User: The target is a DUF664 domain-containing protein from Bacillaceae.

Target sequence: MVPEGTIMDNLETQREDLLKRLRNLTEEQASFRYGPEKWSIKEVIGHLADTERYMAYRIFCIARGEKTNLPGHNEEDFVKEAMFDTYSLHTLLEDYTLVRNATLQLLKNLRNDVWTNWGNANGFSVTVRALAFIVAGHELHHLKILTERYFQDEDFPA

Starting binder: EVLSVEEAIEEIEDAFDDNDDEDLSVDVVERPNGEYVVVVRAGDDEIEFNVDDDPDELFSRLFGIIV

Predicted starting complex, target first:
């Protein structure tokens, strides 16, 4: 089976839901951290865009027949170096949206037969279709964290 | 075999503990009945998990494994 119908719909719906939840936050709200050493909401948004670039790169390479090991990365180091708190919320959401749209176009263009291609990511064998589901699930996990730990925190700015 | 999300995660973690990482592979397939399953291979073993209750949590855990 090729998961294009379900996963494409999920990624589109998730983009719209994320934008609806986040676009009206104030800069103070977007800079909130629910604890010491926790990411701000801005850092979460930037992290989502960063990691989707990584996963889309893996999807693209494996769909093109790449069999060599594709690198992993250190999420914390990337967030630290990116300095996402220095960006406006609007800029971060624009970047997220552009990244998602590029991923959707890549997936839309894939032939059905490449969705089952196997490749190697950070030492693990994985299919194109598995990577697409992982992108969606990773984002839903972070949206759940935003709801449960940021928006519902007693100190979350009004 | 149909597993809860927690059971599936435990099986995947056990496979990591029992096997070399370079022998581990992950796929997601759709069954004819429309259900999605995670297929994990560890050496000669193959384990299938149905993602019925909380598929986003399972896929997020898989992200953490391959990041």

All structures here are modelled, and every effect on binding is a prediction rather than a measurement.

The first candidate combines L24M, D56G and F63L. Binder Leu24 lies against target Phe124 and pairs its backbone with target Ser125. In the binder's second helix, Asp56 touches target Leu140, and Phe63 sits against target Thr51, Met55, Ile134 and His138. What happens?

Reply: Computed binding goes up, and this becomes the baseline. Met24 and Leu63 keep their predecessors' partners, while Gly56 only grazes target Gly137, Leu140 and His141. Smaller residues may seat the helix more comfortably, but no single swap can be credited.

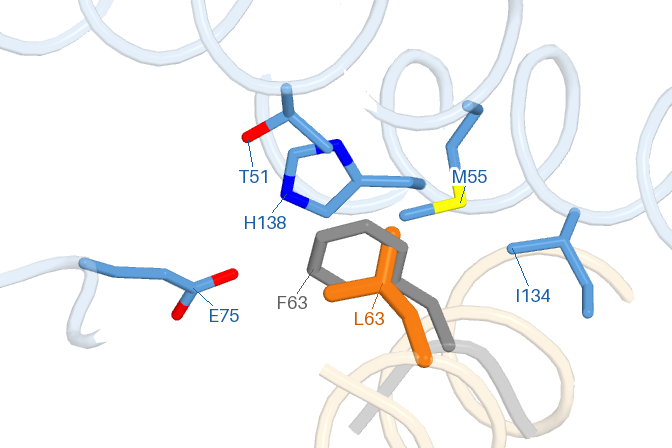
F63L beside target Thr51, Met55, Ile134 and His138, with the old side chain gray, the new one orange and target residues blue. Throughout, dashed lines are the polar contacts of just the one model drawn; a bond that most other predictions lack is treated as absent in the text.

User: What about G56S, adding a side chain where the binder skims target Gly137, Leu140 and His141?

Reply: The modelled interaction gets weaker. Ser56 rests on target Leu140, and binder Tyr36 loses target Pro3. A polar group may be poorly suited to that hydrophobic neighbor, so Gly56 stays.

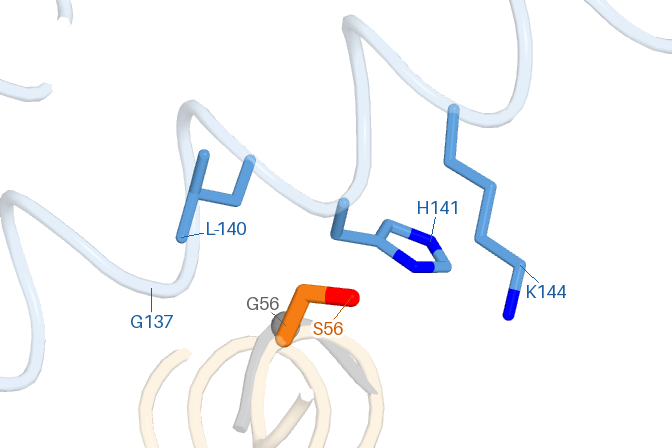
G56S with target Gly137, Leu140, His141 and Lys144.

User: Binder Asp27, in the second strand, touches target Trp118, hydrogen-bonds to Thr127 and forms a salt bridge with Arg129. How does D27H fare?

Reply: It comes out far behind in the prediction. The model cannot place this binder reliably, so its contacts are unknown. Histidine lacks the negative charge that complements the arginine, which probably matters here.

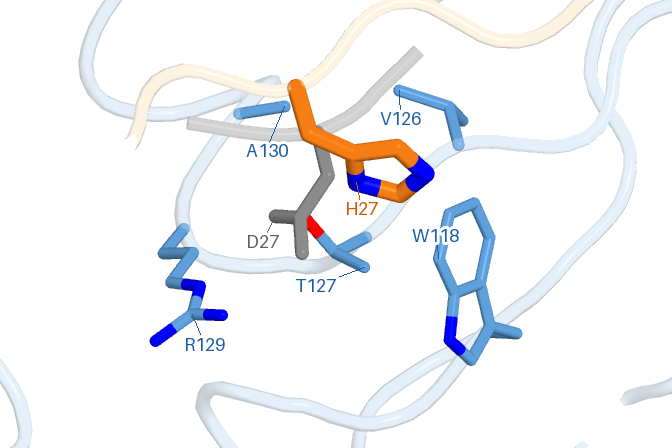
D27H laid onto the earlier design's pose, near target Trp118, Thr127 and Arg129.

User: On the same strand, Ser25 sits against target Trp118 and Ser125. What does S25G do?

Reply: Predicted affinity is essentially unchanged, and Ser25 stays. Glycine hardly reaches either partner. Elsewhere, binder Arg41 meets target Trp118 and binder Glu30 meets target Thr6, while binder Val67 stops resting on target His73. Such gains and losses may cancel.

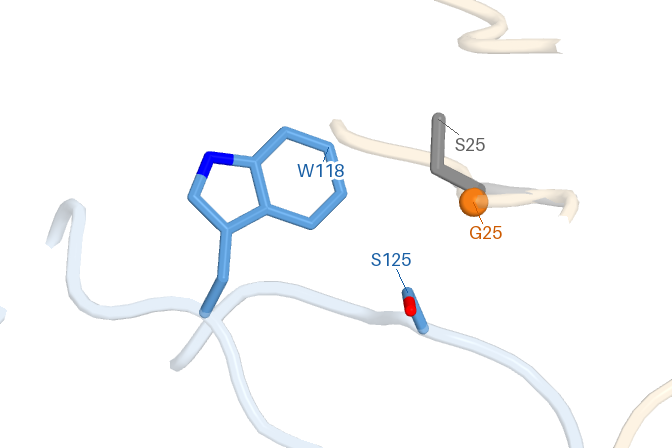
S25G with target Trp118 and Ser125.

User: Consider V28L, F59W and I65E together. Val28 touches target Ala130 and Phe133, and its backbone bonds to target Arg129. Phe59 lies on target Phe133, Ile134 and Gly137, and Ile65 on target Phe124.

Reply: Computed binding drops sharply, and no dependable pose emerges. The larger residues may crowd the target's helix, and glutamate brings charge to a hydrophobic contact. Their separate effects are unknown, and none is kept.

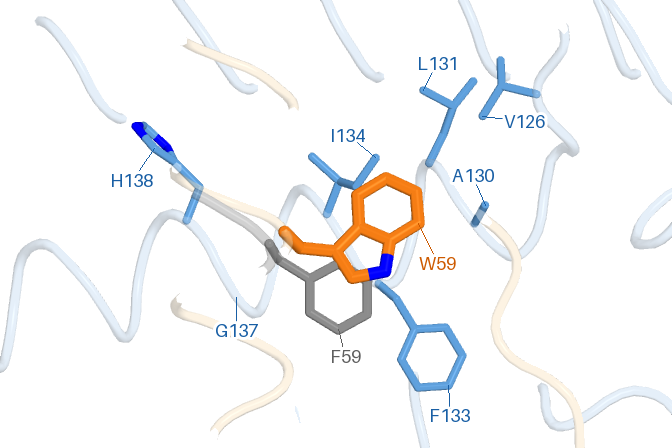
F59W laid onto the earlier design's pose, near target Ala130, Phe133, Ile134 and Gly137.

User: How about L63W, where the binder's leucine meets target Thr51, Met55, Ile134 and His138?

Reply: That swap is computed to be unfavorable, so Leu63 remains. Tryptophan hydrogen-bonds to target Glu75 but loses Thr51, and binder Val67 gives up a backbone bond to target His73. The large ring may be awkward to accommodate.

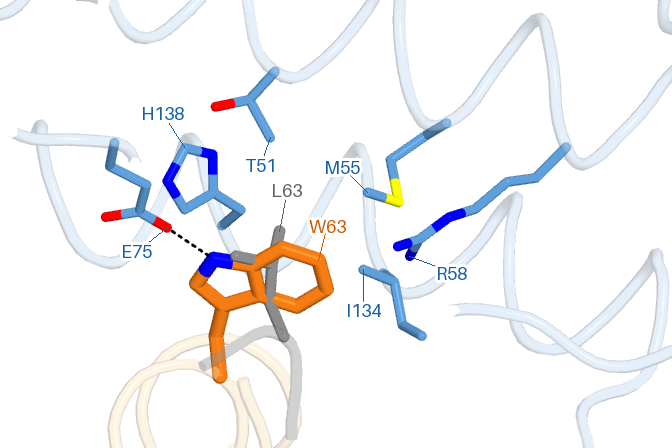
L63W among target Thr51, Met55, Glu75, Ile134 and His138.

User: Binder Val26 makes backbone hydrogen bonds with the target strand at Ser125 and Thr127. What comes of V26I?

Reply: Predicted affinity is higher, and Ile26 joins the baseline. The bond to target Ser125 persists, while the one to Thr127 drops out of this model, so the contacts don't explain the gain. Isoleucine retains valine's strand-friendly branching and may fill space a little better.

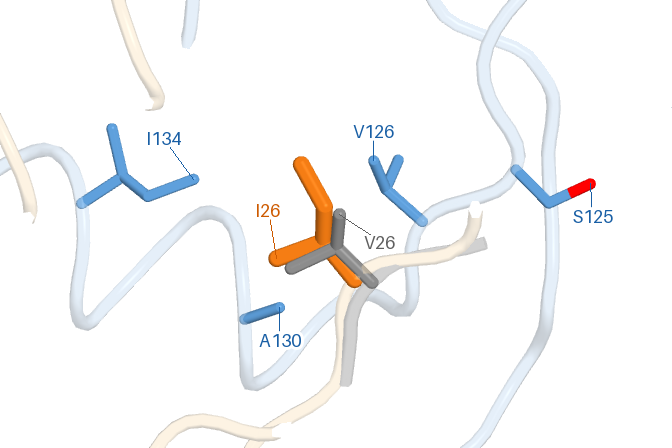
V26I with target Ser125, Val126, Ala130 and Ile134.

User: Now take M24W, S25P and F59I. Met24 touches target Phe124 and pairs with target Ser125; Ser25 touches target Trp118 and Ser125; Phe59 covers target Phe133, Ile134 and Gly137.

Reply: The prediction is about level, so the baseline stands. The binder shifts, leaving Trp24 just brushing target Ser125 and Ile59 touching only target Ile134, while Pro25 keeps serine's partners. Binder Ile26 gains target Phe124, and binder Asp53 replaces Asp54 in a salt bridge with target Lys144. The rearrangement may offset the losses.

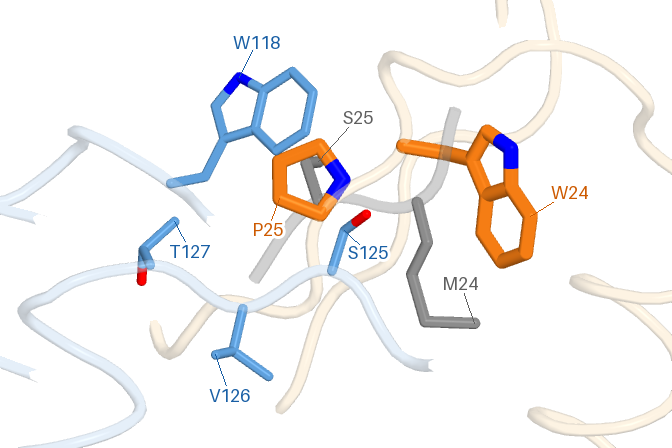
S25P and M24W near target Trp118, Ser125 and Thr127, with the old binder laid onto the new pose.

User: In the second helix, Ser60 rests against target His141. What is the effect of S60A?

Reply: Computed binding goes down, and Ser60 is retained. Alanine still touches the histidine, so the contacts offer no clear cause. The hydroxyl may suit this polar neighbor better than a bare methyl does.

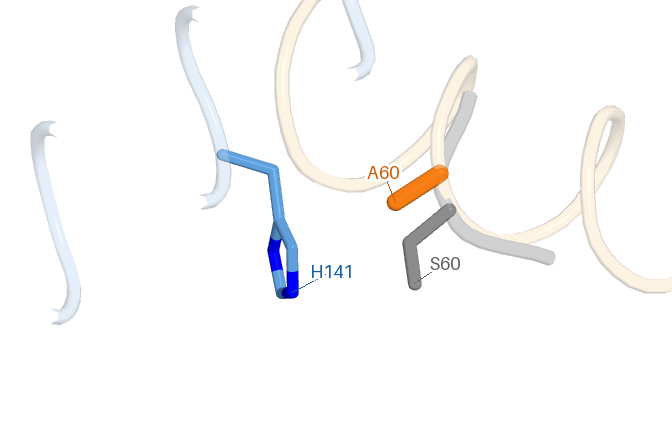
S60A beside target His141.

User: Another candidate has E30D, V51L and I66V. Glu30 grazes target Pro3, and Val51 has no consistent target partner. Ile66 lies on target Phe124, with a backbone bond to target Arg58.

Reply: This one falls behind in the prediction and is dropped. Asp30 touches target Phe133, Leu51 still has no steady partner, and Val66 only skims target Asn122, Phe124 and Ile134. Binder Val67 trades backbone bonds to target Arg58 and His73 for one to Asn122. A loosened tail is a plausible cause, though no swap is isolated.

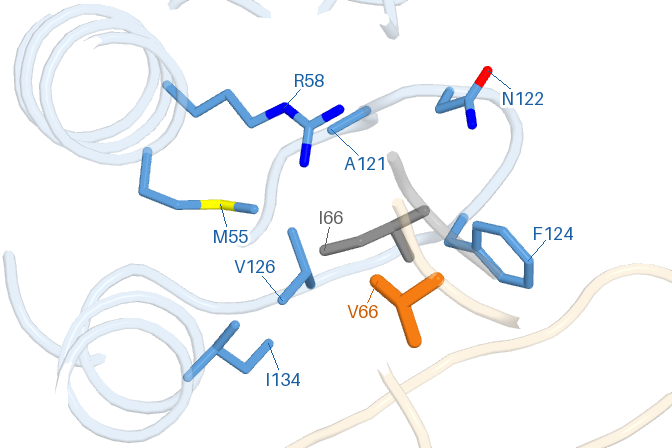
I66V with target Arg58, Asn122, Phe124 and Ile134.

User: What does L63W do with Ile26 in place? Leu63 still contacts target Thr51, Met55, Ile134 and His138.

Reply: The modelled interaction is again weaker, and leucine stays. This time tryptophan keeps all those partners and adds the hydrogen bond to target Glu75. Lost contacts therefore cannot explain both results; strain from its bulk might.

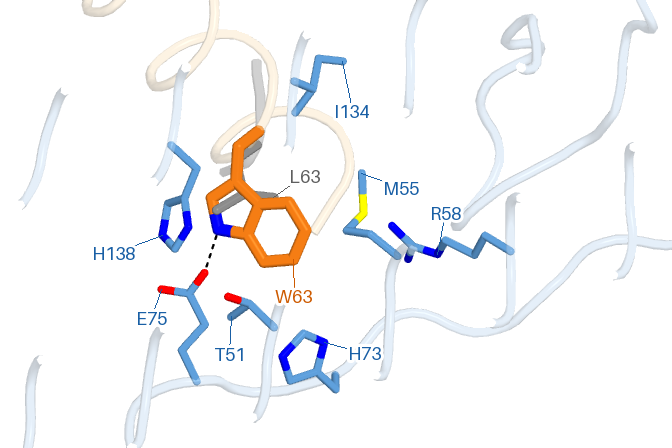
L63W with target Thr51, Met55, His73, Glu75, Ile134 and His138.

User: How do I26E, D27Q and F59L work together? Ile26 pairs with target Ser125, Asp27 engages target Trp118, Thr127 and Arg129, and Phe59 lies on target Phe133, Ile134 and Gly137.

Reply: Predicted affinity is much lower, with no trustworthy placement, and the baseline holds. As with histidine, glutamine removes the charge facing target Arg129. That is a likely contributor, but the new charge at 26 or the lost ring at 59 could also matter.

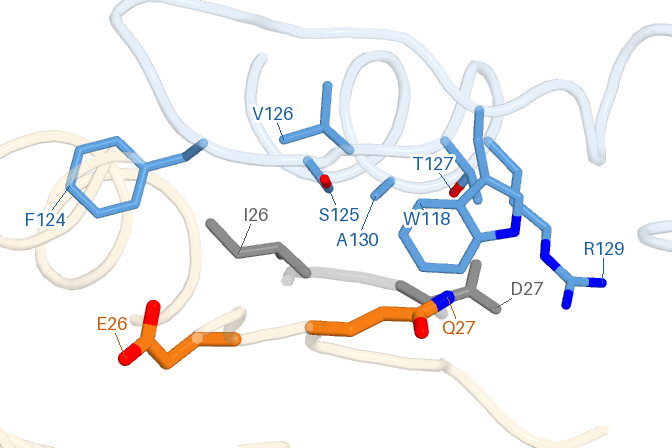
I26E and D27Q laid onto the earlier design's pose, near target Trp118, Ser125, Thr127 and Arg129.

User: And S25A, at the binder serine touching target Trp118 and Ser125?

Reply: It is computed to be unfavorable and is not kept. Alanine holds on to target Trp118 but loses Ser125. Since glycine also lacks the hydroxyl and made little difference, that loss alone is not a convincing explanation.

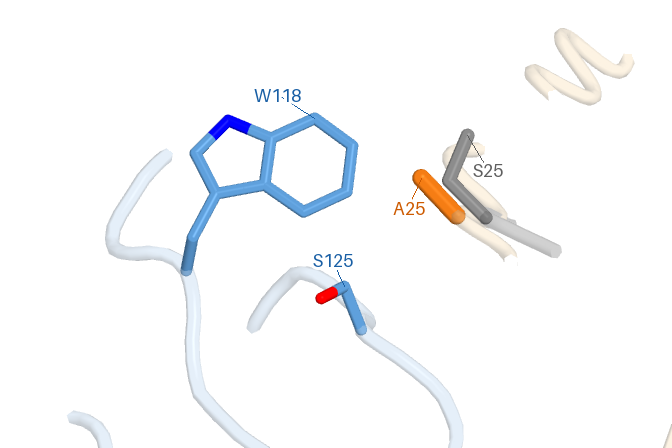
S25A with target Trp118 and Ser125.

User: Further along that strand, Glu30 makes only glancing contact with target Pro3. What happens with E30Y?

Reply: Computed binding goes up substantially, making this the baseline. Tyr30 lies against target Pro3, Thr6 and Phe133, and its ring probably covers this largely nonpolar patch better than a carboxylate can. Binder Ser60 also gains target His138, while binder Leu63 loses target Met55.

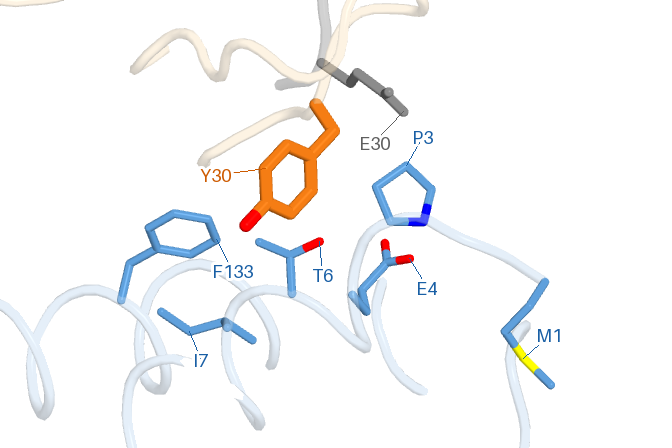
E30Y with target Pro3, Thr6, Ile7 and Phe133.

User: Consider Y30E, L63W and V67F. Tyr30 covers target Pro3, Thr6 and Phe133, and Leu63 touches target Thr51, Ile134 and His138. The terminal Val67 rests on target Glu75, with backbone bonds to target Arg58 and His73.

Reply: The modelled interaction gets much weaker, so all are discarded. Glu30 touches only target Met1, and Trp63 again bonds to target Glu75. Phe67 moves onto target Met55 and Ile134, losing the backbone bonds. Earlier candidates implicate the swaps at 30 and 63; the share from 67 is unknown.

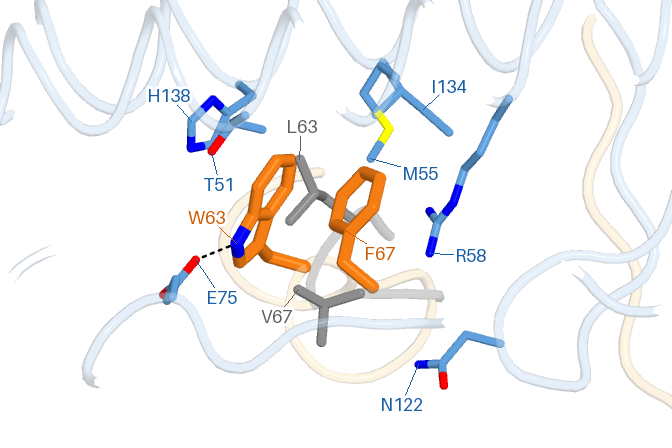
L63W and V67F with target Met55, Arg58, Glu75, Ile134 and His138.

User: What about S25D, again where serine meets target Trp118 and Ser125?

Reply: It lands far behind in the prediction, and Ser25 stays. Aspartate keeps both partners, and binder Leu63 regains target Met55, so the contacts don't account for it. A charge pressed against tryptophan and close to binder Asp27 may be costly.

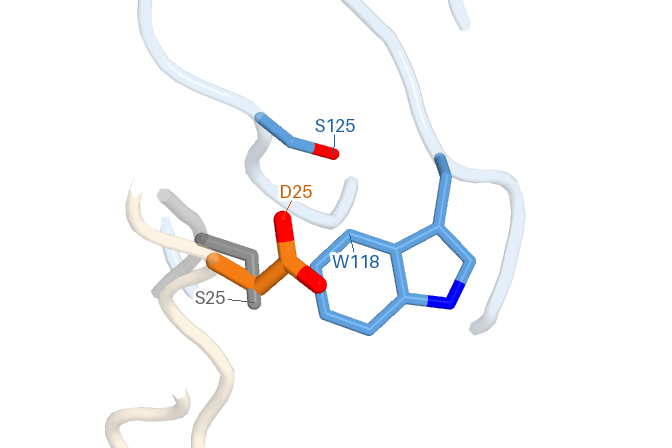
S25D with target Trp118 and Ser125.

User: M24L restores the starting residue where Met24 touches target Phe124 and pairs with target Ser125. Does it matter?

Reply: Computed binding barely moves, and Met24 remains. Leucine makes the same contacts, so either hydrophobic side chain seems adequate. This suggests that the first candidate's gain came mainly from position 56, 63 or both.

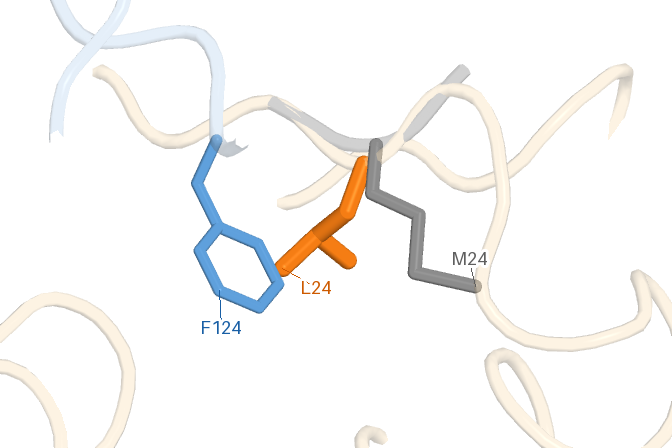
M24L beside target Phe124.

User: How does a candidate with M24W, I26V and V67S fare? Met24 touches target Phe124 and pairs with target Ser125, while Ile26 now pairs with target Ser125 and Thr127. Val67 rests on target Glu75 and bonds to target Arg58 and His73.

Reply: Predicted affinity is far lower, and the baseline stands. The backbone bonds survive and Trp24 still touches target Phe124, but Ser67 loses target Glu75. Reversing the earlier gain at 26 probably contributes, though the other swaps may too.

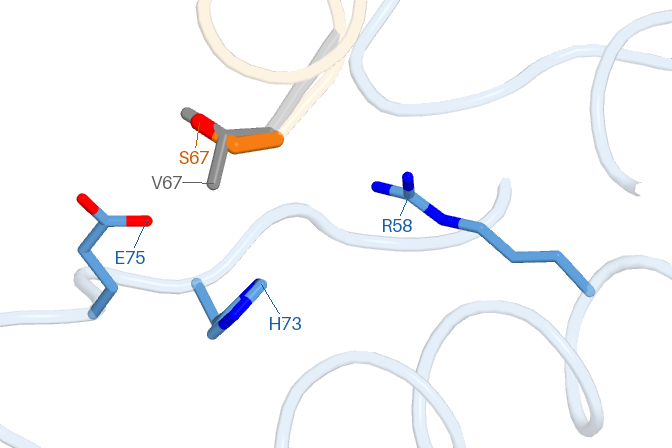
V67S with target Arg58, His73 and Glu75.

User: Which design is best overall, and what does this target want?

Reply: The best carries L24M, V26I, E30Y, D56G and F63L. It comes out far ahead of the start in the prediction, with a confidently modelled interface.

Final binder: EVLSVEEAIEEIEDAFDDNDDEDMSIDVVYRPNGEYVVVVRAGDDEIEFNVDDDPGELFSRLLGIIV

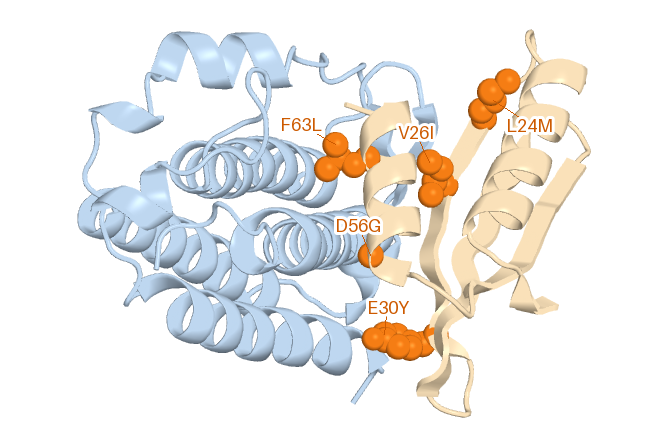
The final complex, with the target pale blue, the binder pale orange and side chains that differ from the start as orange spheres.

The predictions favor a binder strand paired with target Ser125 and Thr127. It carries methionine or leucine at 24 against target Phe124, serine or glycine at 25, isoleucine at 26, and aspartate at 27 facing target Arg129. Tyrosine at 30, covering target Pro3, Thr6 and Phe133, gives the largest predicted gain from a single swap.

In the binder's helix, they favor glycine at 56, serine at 60 beside target His141, and leucine at 63 against target Ile134 and His138. Val28, Phe59, Ile65 and Ile66 supply hydrophobic contacts, and the backbone of Val67 holds target Arg58 and His73, although these positions change only in combinations.

The predictions argue against losing the charge at 27, alanine or especially aspartate at 25, serine at 56, alanine at 60, and tryptophan at 63 despite its added hydrogen bond.